What is the target? It is ATP synthase subunit delta from Alphaproteobacteria, a part of the stalk that helps join the enzyme's catalytic head to its membrane portion; the sequence shown may be only one domain of it. Target sequence: MNQSSSDYAVGLPGRYALSLFEIAQEEKNINFIKEIDNQLLAIAKIVETNNDLNLIIKSPIFSAEEQLSIMNDILESIKVEKIIKNFIGVLCENRRLFLLPDIIKSFHLSLLNFNKQATAKITTAAPISDEQKENIKSMLSDHFSLDIDLEINVDEEILGGLIVQMGSKMIDSSLLTRLKSIKNVMNEV

What is the starting design? It is a minibinder of 64 residues. Starting sequence: SEEPEFDVDDPESLRRLKRLREKYGVRAYGDYGEELTFEQMNKETLRFLYVYMMMLLRYKRDNQ

Co-folded model of the target and the binder:
């Protein structure tokens, strides 16, 4: 039994979701990707609340042509982006439409992770100027070829240095962390 | 601005980056909060470390 308790990149649903996400990224506009996610979630809701539709996408009795016809009617009623319509067509042709709920979940998780990677959390010991903020934003955005949003956190307790977090990665040159390291060594003696 | 290019595949670039990291006491952490040695960093982390070092150096200059 395939339990979809895993992250957005696991298994066959994850591969389909990543392919769709990469196509959506070609617009280089996170609001477009968010709209795709909203439309996918709307589709998932319709499938979840309609027992007949849920049966149609999961049962091997229905032909690919029958599935496509039914899905196209739904997709027209929602006025989805062409990218979604084409993607659902591919799922039907490949006999993978039953993966659709898991694919949508994986796409949503990919968007959440992408949003974390497009936001840099900066911690400093003292407030920084608007000029310094724009310089940091420009350096990150140019390097990663993304429009990076900054979240500035001022925490005087770090005493000095810079803490930068993007996604799950963090780099820390704060004096507080260095002093804590020295204190721990002294206490072990 | 005239920024020296960083090439993660160039051993001299890596040696310079490692020295900068050590000089400024820079610590990098992986996805589970574990501290990474320089040798444990993959190419993406090394590129991020380089951008971080350029930001840190500029930040220290601006605050002197």
């Amino acid at each position: 039994m395939n339990q979809s308790s895993s992250d957005y990149a696991v298994g066959l649903p994850g591969r389909y979701a990543l392919s769709l996400f990469e196509i959506a990224q070609e617009e280089k506009n996170i609001n477009f990707i968010k709209e795709i996610d909203n439309q996918l979630l709307a589709i998932a809701k319709i499938v979840e609340t309609n027992n007949d539709l849920n049966l149609i996408i999961k049962s091997p009795i229905f032909s690919a042509e029958e599935q496509l016809s039914i899905m196209n009617d739904i997709l027209e009623s929602i006025k989805v982006e062409k990218i979604i319509k084409n993607f659902i067509g591919v799922l039907c042709e490949n006999r993978r439409l039953f993966l659709l709920p898991d694919i949508i979940k994986s796409f949503h998780l990919s968007l959440l992770n992408f949003n974390k990677q497009a936001t840099a959390k900066i911690t400093t010991a003292a407030p920084i100027s608007d000029e310094q903020k724009e310089n940091i934003k420009s350096m990150l955005s140019d390097h990663f070829s993304l429009d990076i949003d900054l979240e500035i956190n001022v925490d005087e307790e770090i005493l000095g240095g810079l803490i930068v977090q993007m996604g799950s990665k963090m780099i820390d040159s704060s004096l507080l962390t260095r002093l804590k390291s020295i204190k721990n060594v002294m206490n072990e003696v | 601005s005239e920024e020296p290019e960083f090439d993660v595949d160039d051993p001299e670039s890596l040696r310079r980056l490692k020295r900068l990291r050590e000089k400024y006491g820079v610590r990098a952490y992986g996805d589970y909060g574990e501290e990474l040695t320089f040798e444990q960093m993959n190419k993406e982390t090394l590129r991020f470390l380089y951008v971080y070092m350029m930001m840190l150096l500029r930040y220290k200059r601006d605050n002197q």

How does it sit? A short binder strand pairs with a target strand: Arg27 and Tyr29 make backbone hydrogen bonds with the target's Asp172 and Met170. Asp31, in the loop just after, reaches the target's Ser168. The binder's second helix supplies most of the other contacts, with Phe48, Leu49, Tyr52 and Met55 lying over a largely greasy surface that includes the target's Leu140, Phe144, Val164 and Ile171. The structures and outcomes here are computed, not measured: each effect comes from comparing how a structure prediction model scores the interfaces. Whether any of these designs really binds is unknown.

The first trial makes three substitutions: Arg27 to Pro, Asp31 to Asn and Tyr52 to Gly. Arg27 pairs with the target's Asp172 through its backbone and also touches Thr177 and Ser181; Asp31 hydrogen-bonds to Ser168; Tyr52 packs against Leu162, Val164, Ile171 and Ser173 and hydrogen-bonds there too. Is this binder predicted to be a worse binder than the starting design is?

Result: Yes, it is predicted to bind far worse, and the starting design is kept. The model settles on no reliable placement, so there are no new contacts to read. Proline fits poorly into paired strands, which may contribute, but the three substitutions can't be separated.

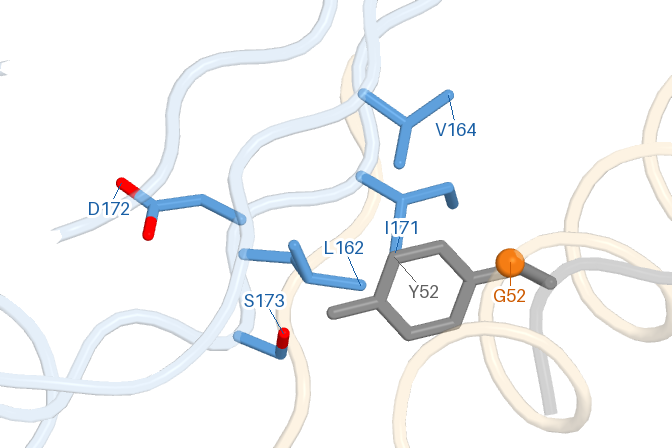
Close-up of Tyr52 to Gly, with the old side chain gray, the new one orange and the target's Leu162, Val164, Ile171, Asp172 and Ser173 blue. These views use one predicted model apiece and draw its polar contacts as dashes; the discussion ignores those that don't recur across predictions.

The next trial, again from the starting design, combines Phe48 to Tyr, Arg58 to Ile and Tyr59 to Phe. Phe48 packs on the target's Phe144, Val164, Met166, Lys169 and Ile171, Arg58 rests on Asn135, and Tyr59 on Thr124. I'm curious, and would appreciate your insight, about whether this trio is predicted to leave the target bound more firmly than the best design so far does.

Result: No, far less firmly, by prediction, so the starting design stays. Again the modelled complex is too uncertain to show what the new residues touch. Tyrosine would bring a polar hydroxyl to a mostly greasy patch, a possible cost, though no single substitution can be blamed.

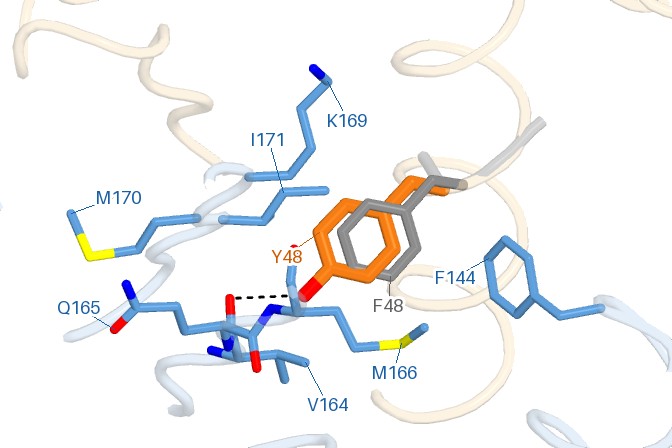
Close-up of Phe48 to Tyr, with the target's Phe144, Val164, Gln165, Met166, Lys169, Met170 and Ile171.

Now a single substitution: Asp31 to Ser, in the loop after the strand, where Asp31 hydrogen-bonds to the target's Ser168 and packs against it. I hope you don't mind my asking, but is it predicted to reduce how well the binder holds onto the target?

Result: Yes, the predicted hold is greatly reduced, and the substitution is dropped. No trustworthy pose emerges. Serine is polar but lacks aspartate's negative charge, which probably matters with the target's Lys169 close by.

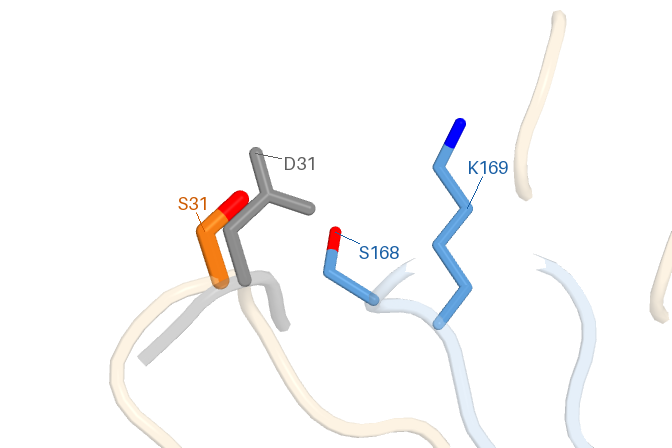
Close-up of Asp31 to Ser, the variant laid onto the earlier design's pose, with the target's Ser168 and Lys169.

Leu56 to Asn is the next trial. Leu56 sits on the second helix and only grazes the target's Leu162 and Ser173. I'd be very thankful if you could tell me whether this variant is predicted to lose or gain affinity relative to the best design so far.

Result: It is predicted to lose a great deal of affinity, and the starting design remains the best. The model offers no dependable position for Asn56. Asparagine is polar where leucine is greasy, a likely handicap here, but contacts this light don't explain so large a drop.

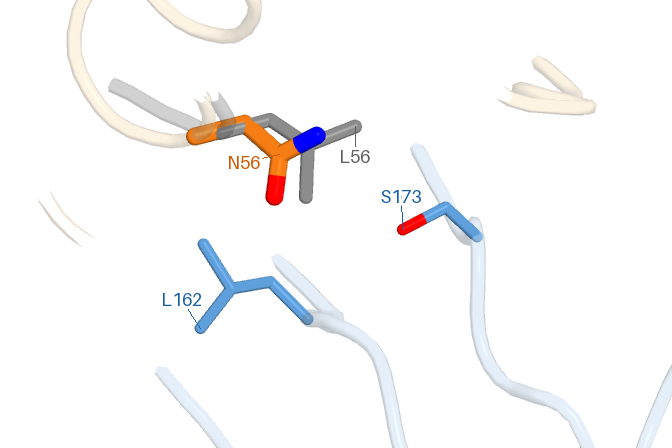
Close-up of Leu56 to Asn, with the target's Leu162 and Ser173.

Another trio follows: Arg27 to Val, Tyr52 to Arg and Arg58 to Trp. The old residues are the strand's Arg27, at the target's Asp172, Thr177 and Ser181; Tyr52, at Leu162, Val164, Ile171 and Ser173; and Arg58, at Asn135. Is this variant predicted to be a poorer binder of the target than the best design so far?

Result: Yes, a far poorer binder, by prediction, and nothing is carried forward. The binding pose is once more unresolved. Placing arginine's charge near Val164 and Ile171 may be unfavorable, but the trial doesn't isolate it.

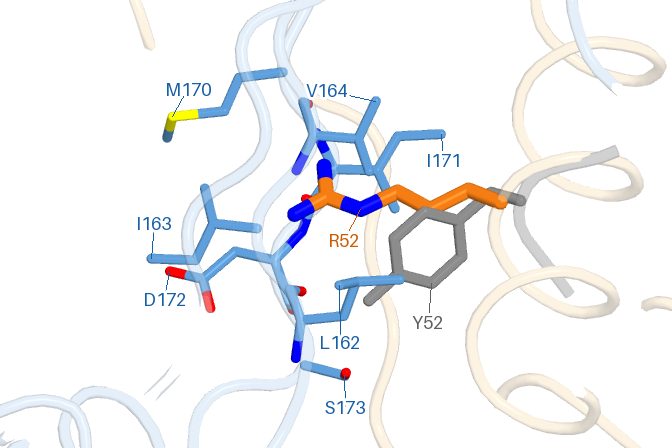
Close-up of Tyr52 to Arg, the variant laid onto the earlier design's pose, with the target's Leu162, Ile163, Val164, Met170, Ile171, Asp172 and Ser173.

Next comes Tyr29 to Leu, in the binder's strand. Tyr29 pairs with the target's Met170 through its backbone and packs on it as well. Is this binder predicted to be a worse binder than the best design so far is?

Result: Yes, it is predicted to bind worse, and the starting design stands. Leu29 keeps both contacts with Met170. Elsewhere, Arg27 loses its hydrogen bond to the target's Ser181, while Leu56 and Tyr59 gain packing on Leu162. These mixed changes don't clearly explain the loss.

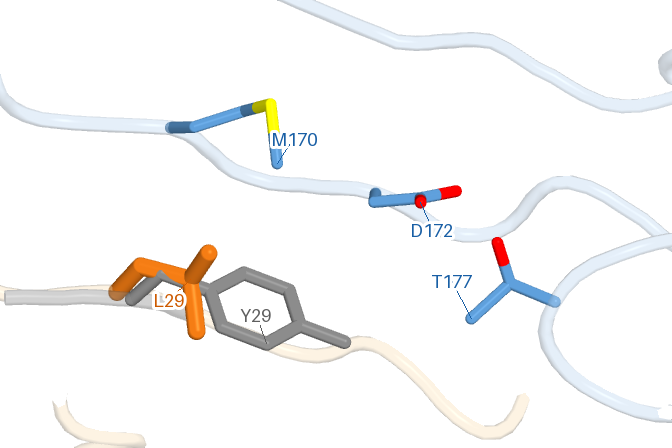
Close-up of Tyr29 to Leu, with the target's Met170, Asp172 and Thr177.

The following trial is Met55 to Ile, on the second helix. Met55 packs on the target's Met139 and Leu140. I'm curious, and would value your insight, about whether this is predicted to leave the target bound more firmly than the best design so far does.

Result: Yes, more firmly, by prediction, and Ile55 is carried forward. It keeps both contacts and adds the target's Ile136. Asp31 now also forms a salt bridge with Lys169. A compact, greasy side chain seems to suit this greasy spot.

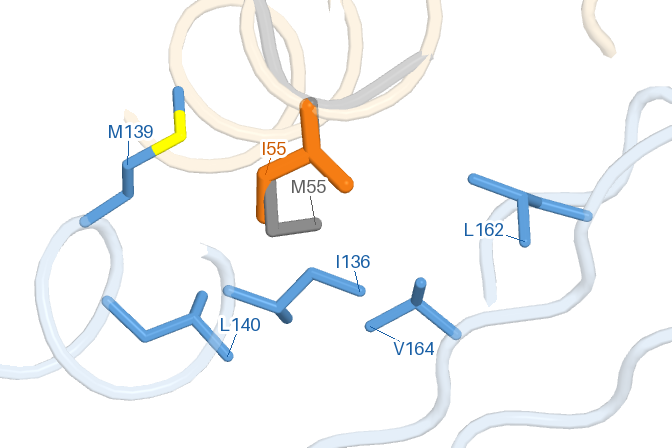
Close-up of Met55 to Ile, with the target's Ile136, Met139, Leu140, Leu162 and Val164.

With Ile55 in place, a trial joins Ser13 to Asp, Tyr52 to Gly and Leu56 to Phe. Ser13 has no steady target contact; Tyr52 packs on and hydrogen-bonds to the Leu162 and Ser173 region; Leu56 only brushes Leu162 and Ser173. If I may ask, is the trio predicted to reduce how well the binder holds onto the target?

Result: No, the predicted hold is about the same, and the best design so far is unchanged. Gly52 makes only faint contact with Val164 and Ile171, while Phe56 packs on Gly161 and Ser173. Phe56's larger greasy surface may offset what Tyr52 gave up, though the trial can't prove it.

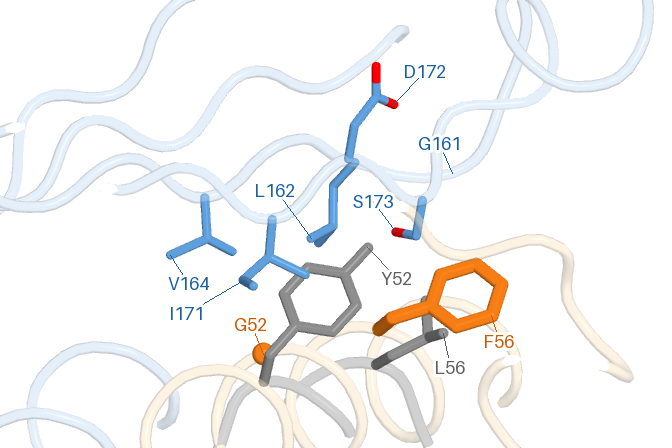
Close-up of Tyr52 to Gly and Leu56 to Phe, with the target's Gly161, Leu162, Val164, Ile171, Asp172 and Ser173.

Then Phe48 to Leu is tried alone. In the best design so far, Phe48 packs on the target's Val164, Met166, Lys169 and Ile171. Could you kindly tell me whether this variant is predicted to lose or gain affinity relative to that design?

Result: It is predicted to lose affinity, so Phe48 stays. Leu48 touches Phe144, Met166 and Ile171, but no longer Val164 or Lys169. In this setting, the smaller, non-aromatic side chain probably covers less of the patch.

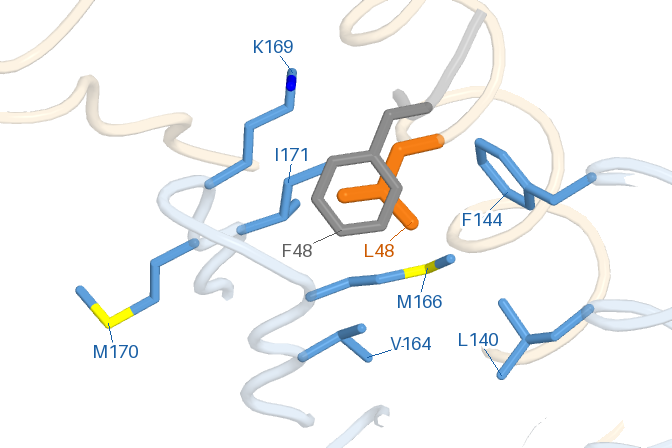
Close-up of Phe48 to Leu, with the target's Leu140, Phe144, Val164, Met166, Lys169, Met170 and Ile171.

Tyr52 to Ser is next, on its own. Tyr52 packs on the target's Leu162, Val164, Ile171 and Ser173 and hydrogen-bonds to Ser173 and to the backbone of Leu162. Is this variant predicted to be a poorer binder than the best design so far?

Result: No, it is a better binder, by prediction, and Ser52 is carried forward. It gives up the hydrogen bonds and packs only on Val164 and Ile171. Meanwhile Val26 gains Ser173, Asp31 packs on Lys169 and Phe48 reaches Gln165. The smaller side chain may let its neighbors sit closer.

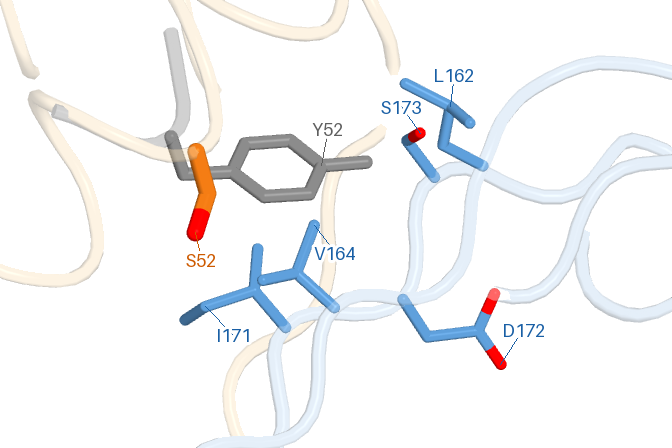
Close-up of Tyr52 to Ser, with the target's Leu162, Val164, Ile171, Asp172 and Ser173.

Building on Ser52, a trial combines Pro4 to Phe, Phe48 to Leu and Leu56 to Phe. Pro4 has no steady target contact; Phe48 packs broadly, from the target's Phe144 to Ile171; Leu56 packs on Ser173. Is this binder predicted to be a worse binder than the best design so far is?

Result: No, it is predicted to bind better, and all three substitutions are carried forward. Leu48 keeps Phe144, Met166, Lys169 and Ile171 but drops Val164, Gln165 and Met170. Phe56 adds Gly161 to Ser173, and Phe4 still touches nothing steadily. Phe56's extra greasy surface may help, but the credit can't be divided.

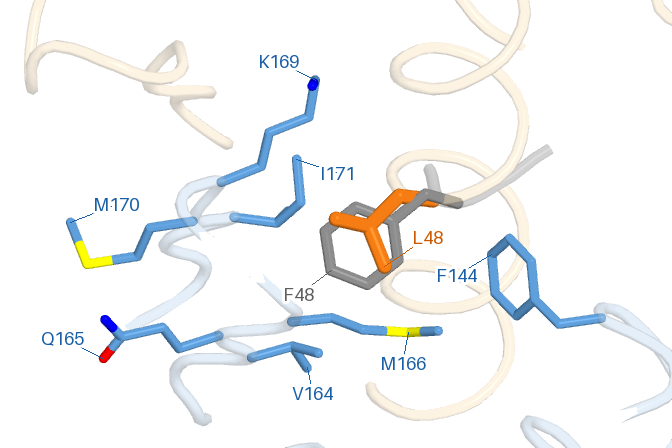
Close-up of Phe48 to Leu, with the target's Phe144, Val164, Gln165, Met166, Lys169, Met170 and Ile171.

Tyr50 to Leu comes next. Tyr50, on the second helix, packs on the target's His143. I wonder, and would welcome your view, whether this is predicted to leave the target bound more firmly than the best design so far does.

Result: No, less firmly, by prediction, and Tyr50 is retained. Leu50 has no steady contact. Arg47 gains a hydrogen bond to the backbone of His143, but that evidently doesn't compensate. Losing tyrosine's aromatic ring beside the histidine is a likely reason.

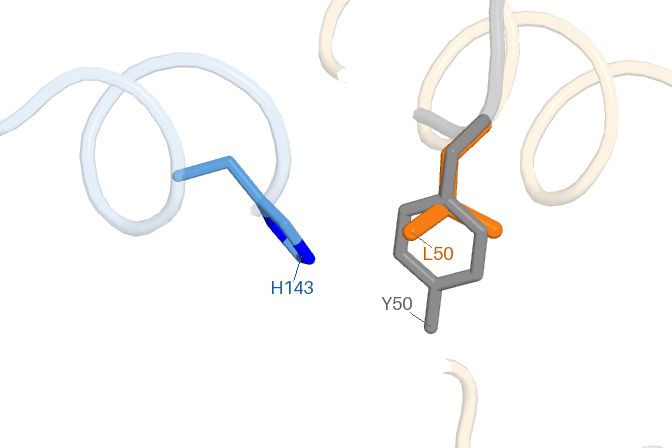
Close-up of Tyr50 to Leu, with the target's His143.

Another single substitution is Met53 to Ile, at a second-helix position with no steady target contact. Forgive my asking, but is it predicted to reduce how well the binder holds onto the target?

Result: No, the predicted hold is essentially unaffected, and the best design so far stays as it is. Ile53 doesn't touch the target steadily either, which fits the small effect.

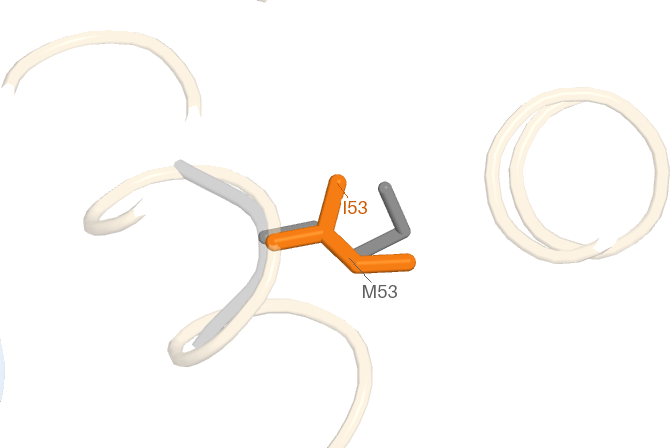
Close-up of Met53 to Ile, with no target residue close enough to be drawn.

Arg21 to Met moves to the first helix, where Arg21 also lacks a steady target contact. I'd be grateful to know whether this variant is predicted to lose or gain affinity relative to the best design so far.

Result: Neither, to any clear degree, by prediction, and Arg21 is kept. Met21 has no steady contact, so exchanging charge for grease here appears to matter little to the interface.

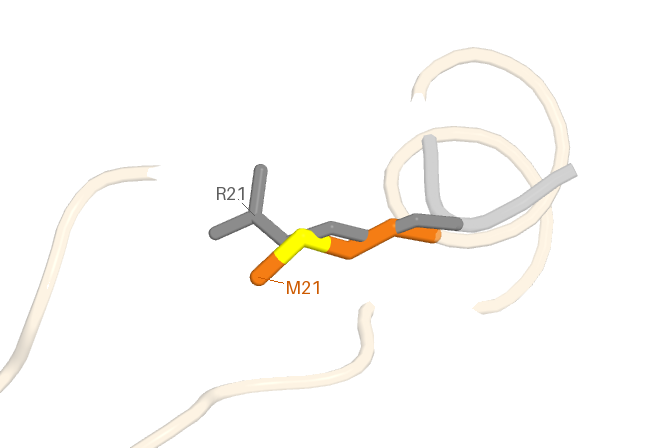
Close-up of Arg21 to Met, with no target residue close enough to be drawn.

One more trio joins Thr45 to Asp, Met53 to Ile and Lys60 to Leu. Thr45 packs on the target's Lys169; Met53 and Lys60 have no steady target contact. Is this variant predicted to be a poorer binder than the best design so far?

Result: No, a roughly equivalent binder, by prediction, and it isn't carried forward. Asp45 forms a salt bridge with Lys169, as opposite charges allow, while Ile53 and Leu60 remain without steady contacts. Asp31 already pairs with that lysine in the best design so far, which may be why a second acid adds little.

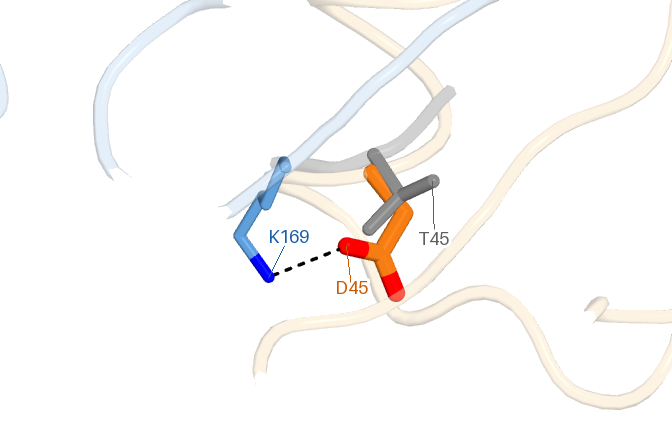
Close-up of Thr45 to Asp, with the target's Lys169.

Which design ends up best? It is the one carrying Phe4, Leu48, Ser52, Ile55 and Phe56, predicted to bind far better than the starting design. Final sequence: SEEFEFDVDDPESLRRLKRLREKYGVRAYGDYGEELTFEQMNKETLRLLYVSMMIFLRYKRDNQ

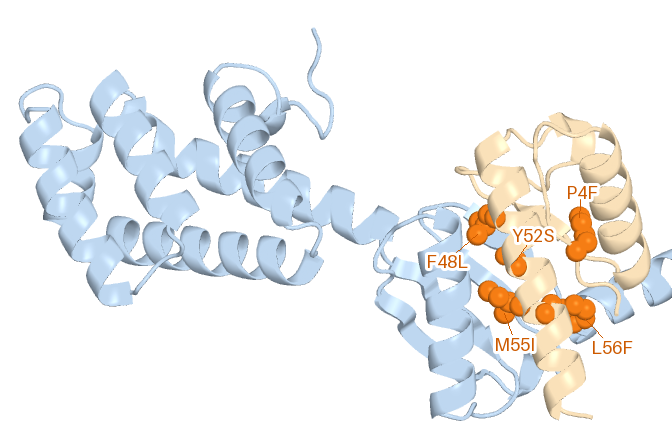
The whole final complex, with the target pale blue, the binder pale orange and the side chains that differ from the start shown as orange spheres.

What does this target want from a binder? The predictions favor a strand that pairs with the target's Met170 and Asp172, with Tyr29 preferred to leucine. They favor an acid at position 31, near Lys169 and Ser168; serine there fares far worse. On the second helix, they favor isoleucine at 55, against Ile136, Met139 and Leu140, and tyrosine at 50, beside His143. Position 52 does well with a small serine, even at the cost of hydrogen bonds. Position 56 should avoid asparagine; phenylalanine appears in an improved combination, but its own share is unknown. Position 48 depends on its surroundings: leucine is worse alone in one design, yet part of a better trio in a later one. An acid at 45 can reach Lys169 without a clear predicted gain, and changes at 21 and 53, away from the target, bring little. Proline at 27 and arginine at 52 occur only in failed combinations, so caution is sensible there, but not certainty.